Scientist: The target is a DUF3006 domain-containing protein from Methanobacteriales: MLYDMRLPPGITHTTMAEIIDEYKVELIQTDDGPVLRGELEELERARERILESIRKRIEELENPGSMEK

The starting antibody Fv, with heavy (HC) and light (LC) chains each numbered sequentially, is: VH: QVQLVQSGAEVKKPGASVKVSCKAFGYTFTDYGLHWVRQAPGQGLEWVGWISPRSGADNYAQKFQGRVTMTRDTSISTAYMELSRLRSDDTAVYYCARFYRFDPPGNIWGQGTMVTVSS VL: DIQMTQSPSSVSASVGDRVTIACRASESILGFLNWYQQRPGKAPQLLIYAASTLQSGVPSRFSGSGSGTDFTLTINSLQPEDFATYYCQQAIKRPRTFGGGTKLEIK

Structure prediction before any mutation:
Amino acid sequence: MLYDMRLPPGITHTTMAEIIDEYKVELIQTDDGPVLRGELEELERARERILESIRKRIEELENPGSMEK
Amino acid sequence: QVQLVQSGAEVKKPGASVKVSCKAFGYTFTDYGLHWVRQAPGQGLEWVGWISPRSGADNYAQKFQGRVTMTRDTSISTAYMELSRLRSDDTAVYYCARFYRFDPPGNIWGQGTMVTVSS
Amino acid sequence: DIQMTQSPSSVSASVGDRVTIACRASESILGFLNWYQQRPGKAPQLLIYAASTLQSGVPSRFSGSGSGTDFTLTINSLQPEDFATYYCQQAIKRPRTFGGGTKLEIK
Repeated sequence: MLYDMRLPPGITHTTMAEIIDEYKVELIQTDDGPVLRGELEELERARERILESIRKRIEELENPGSMEK
Repeated sequence: QVQLVQSGAEVKKPGASVKVSCKAFGYTFTDYGLHWVRQAPGQGLEWVGWISPRSGADNYAQKFQGRVTMTRDTSISTAYMELSRLRSDDTAVYYCARFYRFDPPGNIWGQGTMVTVSS
Repeated sequence: DIQMTQSPSSVSASVGDRVTIACRASESILGFLNWYQQRPGKAPQLLIYAASTLQSGVPSRFSGSGSGTDFTLTINSLQPEDFATYYCQQAIKRPRTFGGGTKLEIK
């Protein structure tokens, strides 16, 4: 069964490209903005990966010397 | 060192099958999707399919649907592509690739495996 | 499937020249467009991702631009090592699809 998951604000194109490449999900443009479409388990894993990316960026802003390239 | 190492060249007759392996080194195999791309002699790049090493989920280009199977063995960090009912126009170099772009070393391709199908 | 149309299919140029390669998608791919360089007998290497971002280690004479359906790779001041074949590739959906390639040859 396919579900649609809204993207959290602050996701970058770079992170989106990684998600589309790593998970069996599809980016769908809707009238209410972009969503990821896929099986629930894939979407949950993609969501965890997205939140990790956002958390790293917040850490980067607070601790510039710890940034990974 | 991050790298993808593929099995050696294959020569096959039409109608046979080929199975190419792709072993990952230097990174967590289950964290990144793997793509298979082929290139016929003197021709461009053609996407064959993709597999998630984490879940085993796969997706194939329509022209290969029904003839290609992608699998993996996570215990040895190895992905496989099997192409059946070979024909002469399947002659190509077959690459496995990780399309990861941000963490060094970025996008990683195997060295390629030449598959020759001679009638 | 998203078709990628690349032009020109080949170009002859001299060291020091500026070369522009075009890539068009059959539908919007937003900014999810990669450029690869391939030398004879070698695997492709990523040059640009997300339409305009240079991969680490890629010289600044390479640049990419575009969004939606129309994209451009530009090489300023060609060097001898730049003579290769270049491919665009959309990364928005599966199946991934490549342009037909542009062979850049020394004049």

Colleague: Every structure and effect on binding here is a computational judgment of a predicted interface, not a measurement.

Scientist: What does LC Arg96→Trp in CDR-L3 do?

Colleague: It scores about level with the start, which remains the working design. The arginine forms a salt bridge with target Asp21 and a hydrogen bond to the backbone of target Ile20. Tryptophan rests against Ile20 instead, so nonpolar contact may compensate for the lost polar bonds.

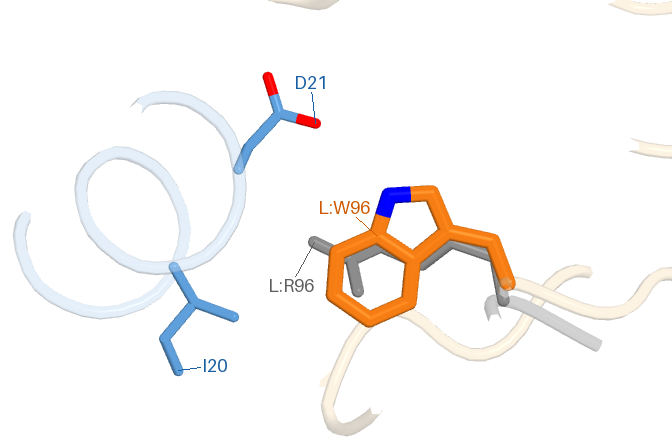
LC Arg96→Trp is shown with the old side chain gray, the new one orange, and target Ile20 and Asp21 blue. Each close-up shows one of several predicted models, with close polar atoms joined by dashes; the discussion ignores those that don't recur across predictions.

Scientist: And LC Gly31→Asp, in CDR-L1?

Colleague: Predicted affinity increases, and this becomes the working design. Glycine has no lasting contact, whereas aspartate hydrogen-bonds to His13 on a target helix. LC Leu30 also settles against target Gln29, and LC Ala50 against His13. A small polar side chain probably helps secure this part of the interface.

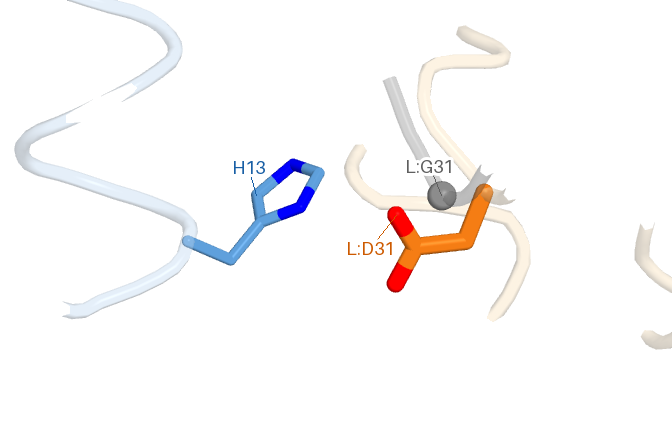
LC Gly31→Asp is shown with target His13.

Scientist: How about combining HC Gly33→Phe, HC Phe99→Tyr and LC Ala50→Val?

Colleague: That candidate scores far below the working design and is set aside. Beforehand, HC Gly33 in CDR-H1 grazes target Asp21 and Glu22, HC Phe99 in CDR-H3 grazes Asp21, and LC Ala50 in CDR-L2 lies against target His13. Afterward, the antibody cannot be placed reliably. Every edit adds bulk, so crowding is plausible, but none can be blamed individually.

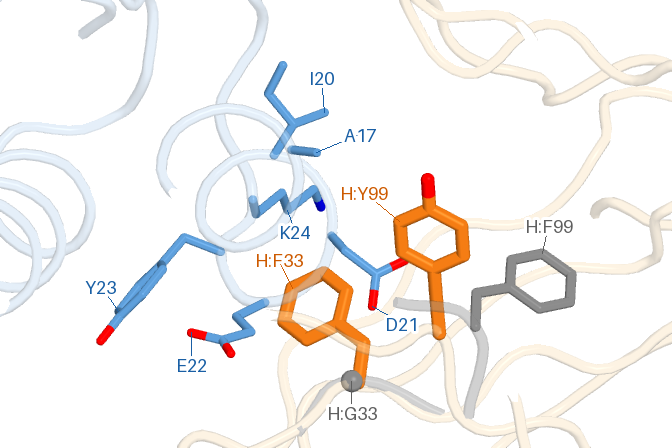
HC Gly33→Phe and HC Phe99→Tyr are laid onto the earlier pose, with target Ala17 and Ile20 through Lys24.

Scientist: What happens with HC Tyr32→Ser in CDR-H1?

Colleague: It scores above the working design and is carried forward. Both residues only brush target Glu22, so their own contacts don't explain the gain. Elsewhere, HC Arg101 gains contact with target Glu18 and a salt bridge to Glu22, while target Asp21 loses packing from HC His35 and a backbone hydrogen bond from LC Arg94. The smaller serine may let CDR-H3 settle against the acidic helix.

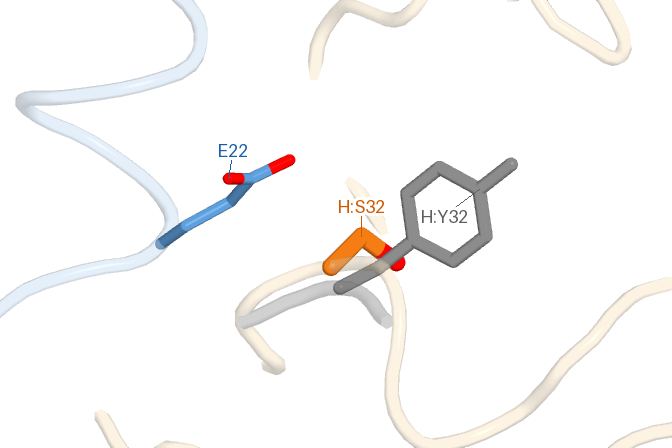
HC Tyr32→Ser is shown with target Glu22.

Scientist: Then what about HC Arg101→Thr, in CDR-H3?

Colleague: Predicted affinity decreases, so arginine stays. It lies along target Glu18 and pairs with Glu22, despite the like charge of target Arg49 nearby. Threonine makes no consistent contact, and new packing by HC His35, Tyr100 and Phe102 doesn't make up the difference. These glutamates seem to favor a long, positive side chain.

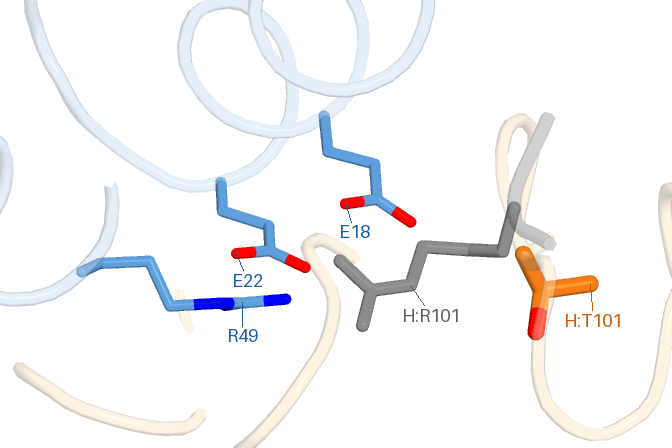
HC Arg101→Thr is shown with target Glu18, Glu22 and Arg49.

Scientist: And next door, HC Phe102→Tyr?

Colleague: Predicted affinity is essentially unchanged, and the working design keeps phenylalanine. The ring's contact moves from target Thr14 to Glu18, while the binder's backbone hydrogen bond to Glu18 persists. The added hydroxyl appears to offer no net benefit.

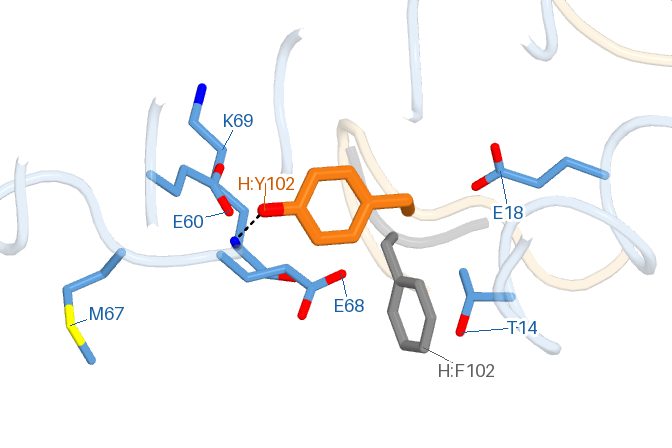
HC Phe102→Tyr is shown with target residues including Thr14 and Glu18.

Scientist: How does a candidate with HC Gly33→Ser, HC Arg101→His and LC Leu30→Asn fare?

Colleague: It scores far below the working design, and none of its edits is kept. HC Gly33's backbone hydrogen bond to target Asp21, HC Arg101's salt bridge to target Glu22 and LC Leu30's packing against target Gln29 all disappear, with the replacements only skimming the surface. The antibody shifts, and HC Trp50 leaves target Tyr23 and Lys24 for Glu22, while HC Asp31 reaches target Arg49 and Lys56. Losing the arginine probably contributes, given the threonine result, but the edits can't be separated.

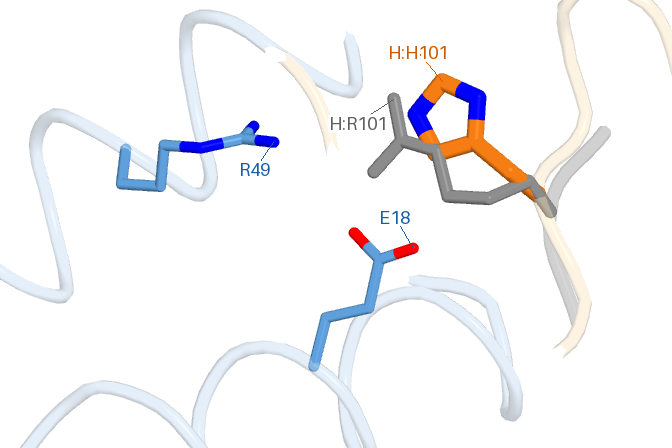
HC Arg101→His is shown with target Glu18 and Arg49, with the old binder laid onto the new pose.

Scientist: What does HC Trp50→Asn do in CDR-H2?

Colleague: Predicted affinity decreases, and tryptophan is retained. Asparagine preserves the hydrogen bond to the backbone of target Asp21 but gives up the ring's contact with target Tyr23 and Lys24. The pose moves too, and HC Arg54 loses its salt bridge to target Glu42. The hydrogen bond alone seems insufficient without a broad surface against this target loop.

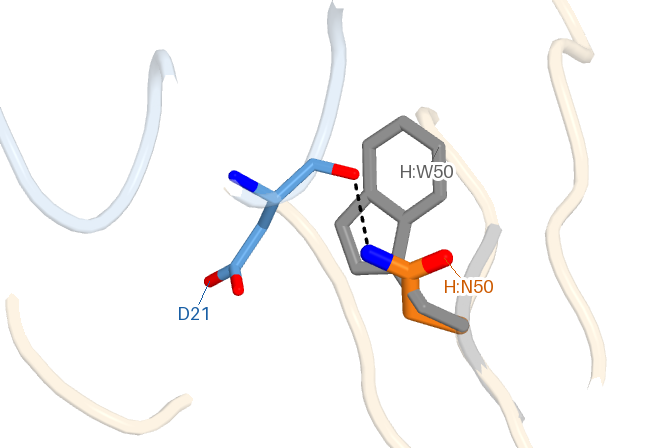
HC Trp50→Asn is shown with target Asp21, with the old binder laid onto the new pose.

Scientist: And HC Asp31→Ser, in CDR-H1?

Colleague: The candidate roughly ties with the working design and isn't adopted. Either residue makes only glancing contact with target Glu22. LC Arg94 regains its hydrogen bond to the backbone of target Asp21, with no evident benefit.

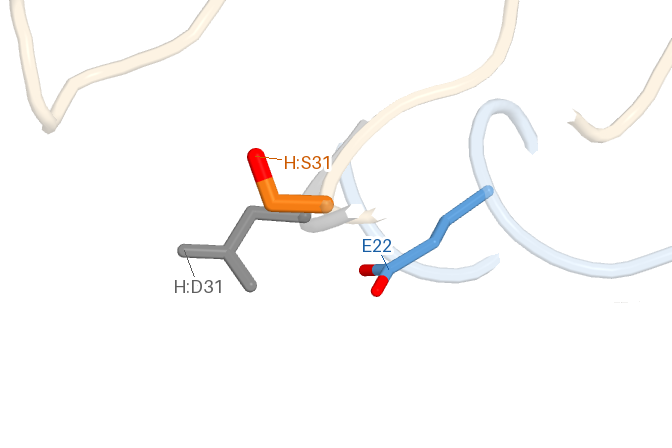
HC Asp31→Ser is shown with target Glu22.

Scientist: What about HC Asp31→Lys, HC Phe102→Arg and LC Arg96→Trp together?

Colleague: Predicted affinity increases, and all three enter the working design. HC Arg102 keeps phenylalanine's contact with target Thr14 and its backbone hydrogen bond to target Glu18, adding a salt bridge to Glu18 and a hydrogen bond to target Thr15. LC Trp96 sits against target Ile20 and Asp21, which LC Arg96 hardly reaches by this stage. HC Lys31, like aspartate, only brushes target Glu22. The new arginine's bonds to the acidic helix are an appealing explanation, but no candidate isolates that edit.

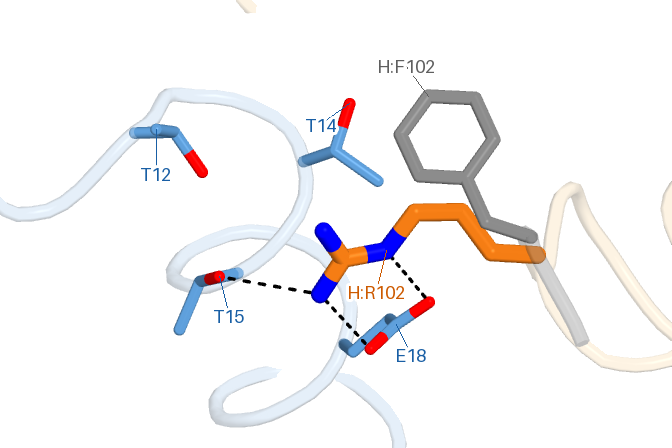
HC Phe102→Arg is shown with target Thr12, Thr14, Thr15 and Glu18.

Scientist: How does HC Trp50→Phe compare?

Colleague: It scores far below the working design, so tryptophan stays. The indole hydrogen-bonds to the backbone of target Asp21 and covers Asp21, Tyr23 and Lys24. Phenylalanine, smaller and without a ring NH, merely grazes target Asp21 and Glu22. HC Gly33, Arg54 and Ala57 lose contacts as well. An aromatic ring alone apparently can't replace tryptophan's combination of size and hydrogen bonding.

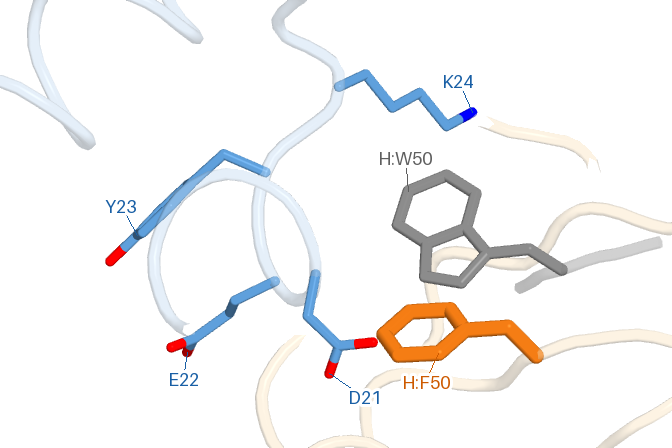
HC Trp50→Phe is shown with target Asp21, Glu22, Tyr23 and Lys24.

Scientist: Suppose the edits are HC Asp58→Tyr, HC Tyr100→Asn and LC Arg94→Asn?

Colleague: Predicted affinity decreases sharply, and the working design stands. There, HC Asp58 in CDR-H2 bonds through its backbone to target Lys24, and HC Tyr100 in CDR-H3 just reaches target Thr14. LC Arg94 in CDR-L3 hydrogen-bonds to the target backbone at Ile20, Asp21 and Tyr23, where the helix ends. The candidate has no dependable pose. Arginine suits the exposed carbonyls at a helix end and asparagine may be too short, though the other edits could also be responsible.

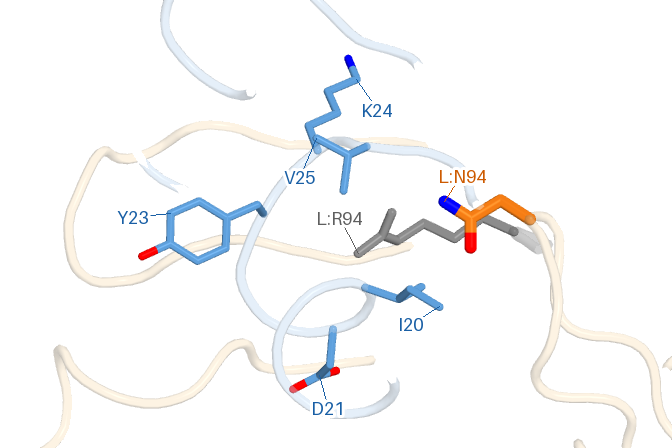
LC Arg94→Asn is laid onto the earlier pose, with target Ile20, Asp21, Tyr23, Lys24 and Val25.

Scientist: What about LC Asp31→Thr?

Colleague: Predicted affinity holds about steady, and aspartate remains. Threonine keeps the hydrogen bond to target His13, though not aspartate's packing against it. Taken with the glycine comparison, this suggests that a hydrogen-bonding side chain matters more here than negative charge.

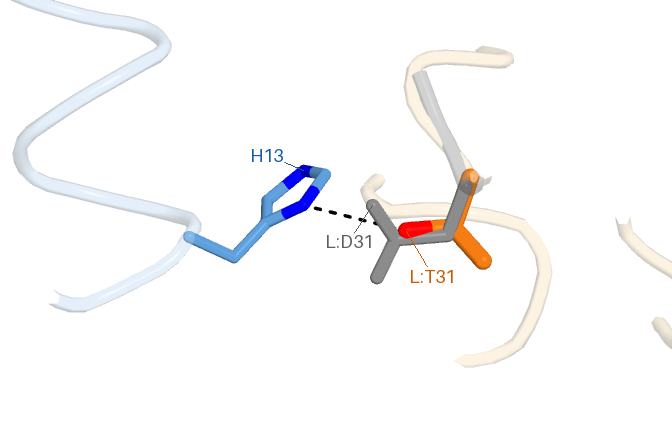
LC Asp31→Thr is shown with target His13.

Scientist: And LC Ala91→Ser, in CDR-L3?

Colleague: It scores on a par with the working design and isn't carried forward. Both small residues lie at the fringe of target Ile20. LC Leu30 loses contact with target Gln29, and LC Arg94 its bond to the backbone of target Asp21, so those particular contacts look dispensable.

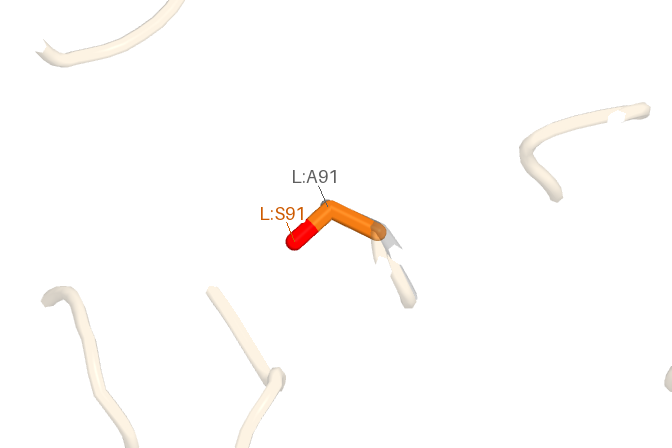
LC Ala91→Ser is shown with no target residue close enough to draw.

Scientist: What does HC Asp58→Arg do?

Colleague: There is little change in predicted affinity, so aspartate stays. Both residues hydrogen-bond to target Lys24 through their own backbone, which probably explains why reversing the side chain's charge is tolerated.

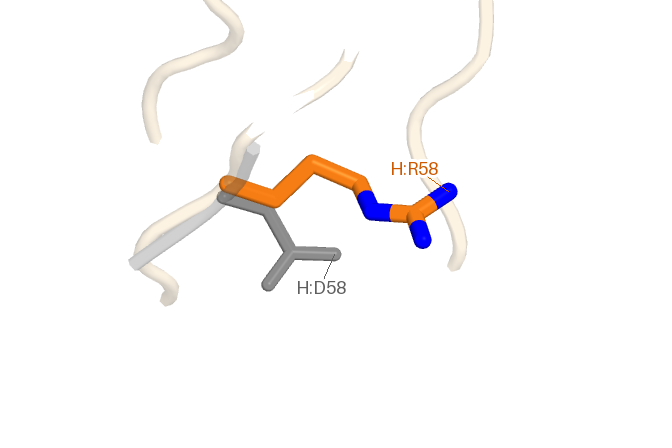
HC Asp58→Arg is shown with no target residue close enough to draw.

Scientist: How about HC Lys31→His, HC Trp50→Lys and LC Phe32→Leu?

Colleague: That candidate scores far below the working design and is dropped. HC residue 31 remains marginal beside target Glu22. HC Lys50 keeps the bond to the backbone of target Asp21 and adds a salt bridge to its side chain, but tryptophan's packing is gone, and HC Ala57 and Asp58 let go of target Lys24. In CDR-L1, LC Phe32 spans target His13, Met16, Ala17, Ile20 and Leu27, whereas leucine reaches only His13. Losing both aromatic surfaces is a likely cause, though their shares are unknown.

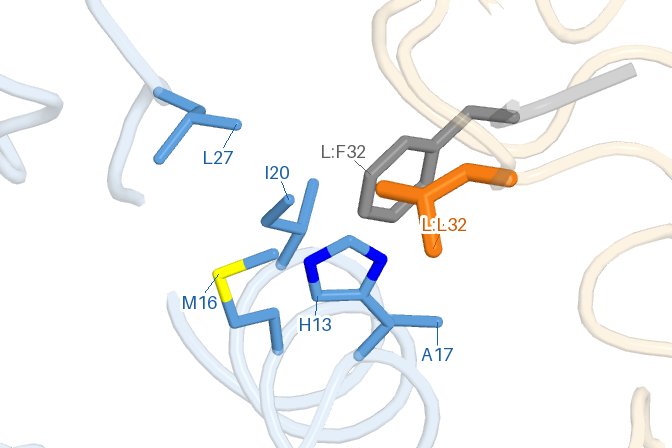
LC Phe32→Leu is shown with target His13, Met16, Ala17, Ile20 and Leu27.

Scientist: Which candidate ranks highest overall?

Colleague: The one carrying HC Asp31→Lys, Tyr32→Ser and Phe102→Arg with LC Gly31→Asp and Arg96→Trp. It scores far above the start, and its interface is predicted with moderate confidence. Its sequence is: VH: QVQLVQSGAEVKKPGASVKVSCKAFGYTFTKSGLHWVRQAPGQGLEWVGWISPRSGADNYAQKFQGRVTMTRDTSISTAYMELSRLRSDDTAVYYCARFYRRDPPGNIWGQGTMVTVSS VL: DIQMTQSPSSVSASVGDRVTIACRASESILDFLNWYQQRPGKAPQLLIYAASTLQSGVPSRFSGSGSGTDFTLTINSLQPEDFATYYCQQAIKRPWTFGGGTKLEIK

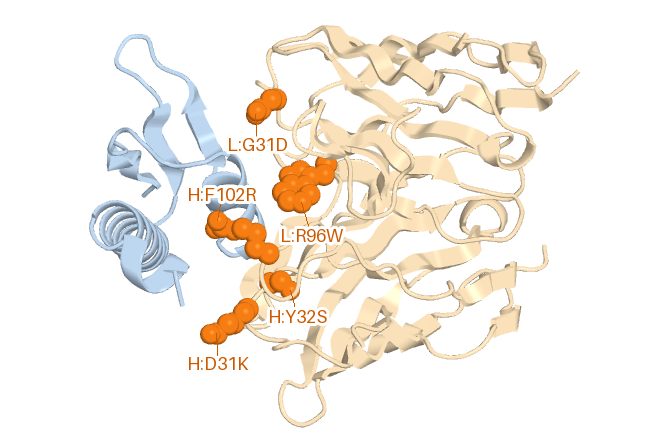
The whole final complex is shown with the target pale blue, the binder pale orange, and side chains that differ from the start as orange spheres.

Scientist: So what does this target want from a binder?

Colleague: The predictions favor tryptophan at HC 50, where it both bonds to the backbone of target Asp21 and covers Tyr23 and Lys24. They favor long, positive side chains facing the target's acidic Glu18, Asp21 and Glu22. HC Arg101 has direct support, while HC Arg102 is supported only in combination. Serine is preferred to tyrosine at HC 32, and LC 31 does well with aspartate or threonine as a hydrogen-bond partner for target His13.

With less certainty, because the evidence comes from combined edits, they favor keeping LC Phe32 on the largely nonpolar patch around target Met16 and Ile20, LC Arg94 at the helix end, and glycine at HC 33. HC 31, HC 58, LC 91 and LC 96 tolerate the single edits tried there. The changes to avoid are those that shrink the aromatic contacts, shorten the arginines at HC 101 or LC 94, or possibly add bulk where the heavy chain lies close to target Asp21.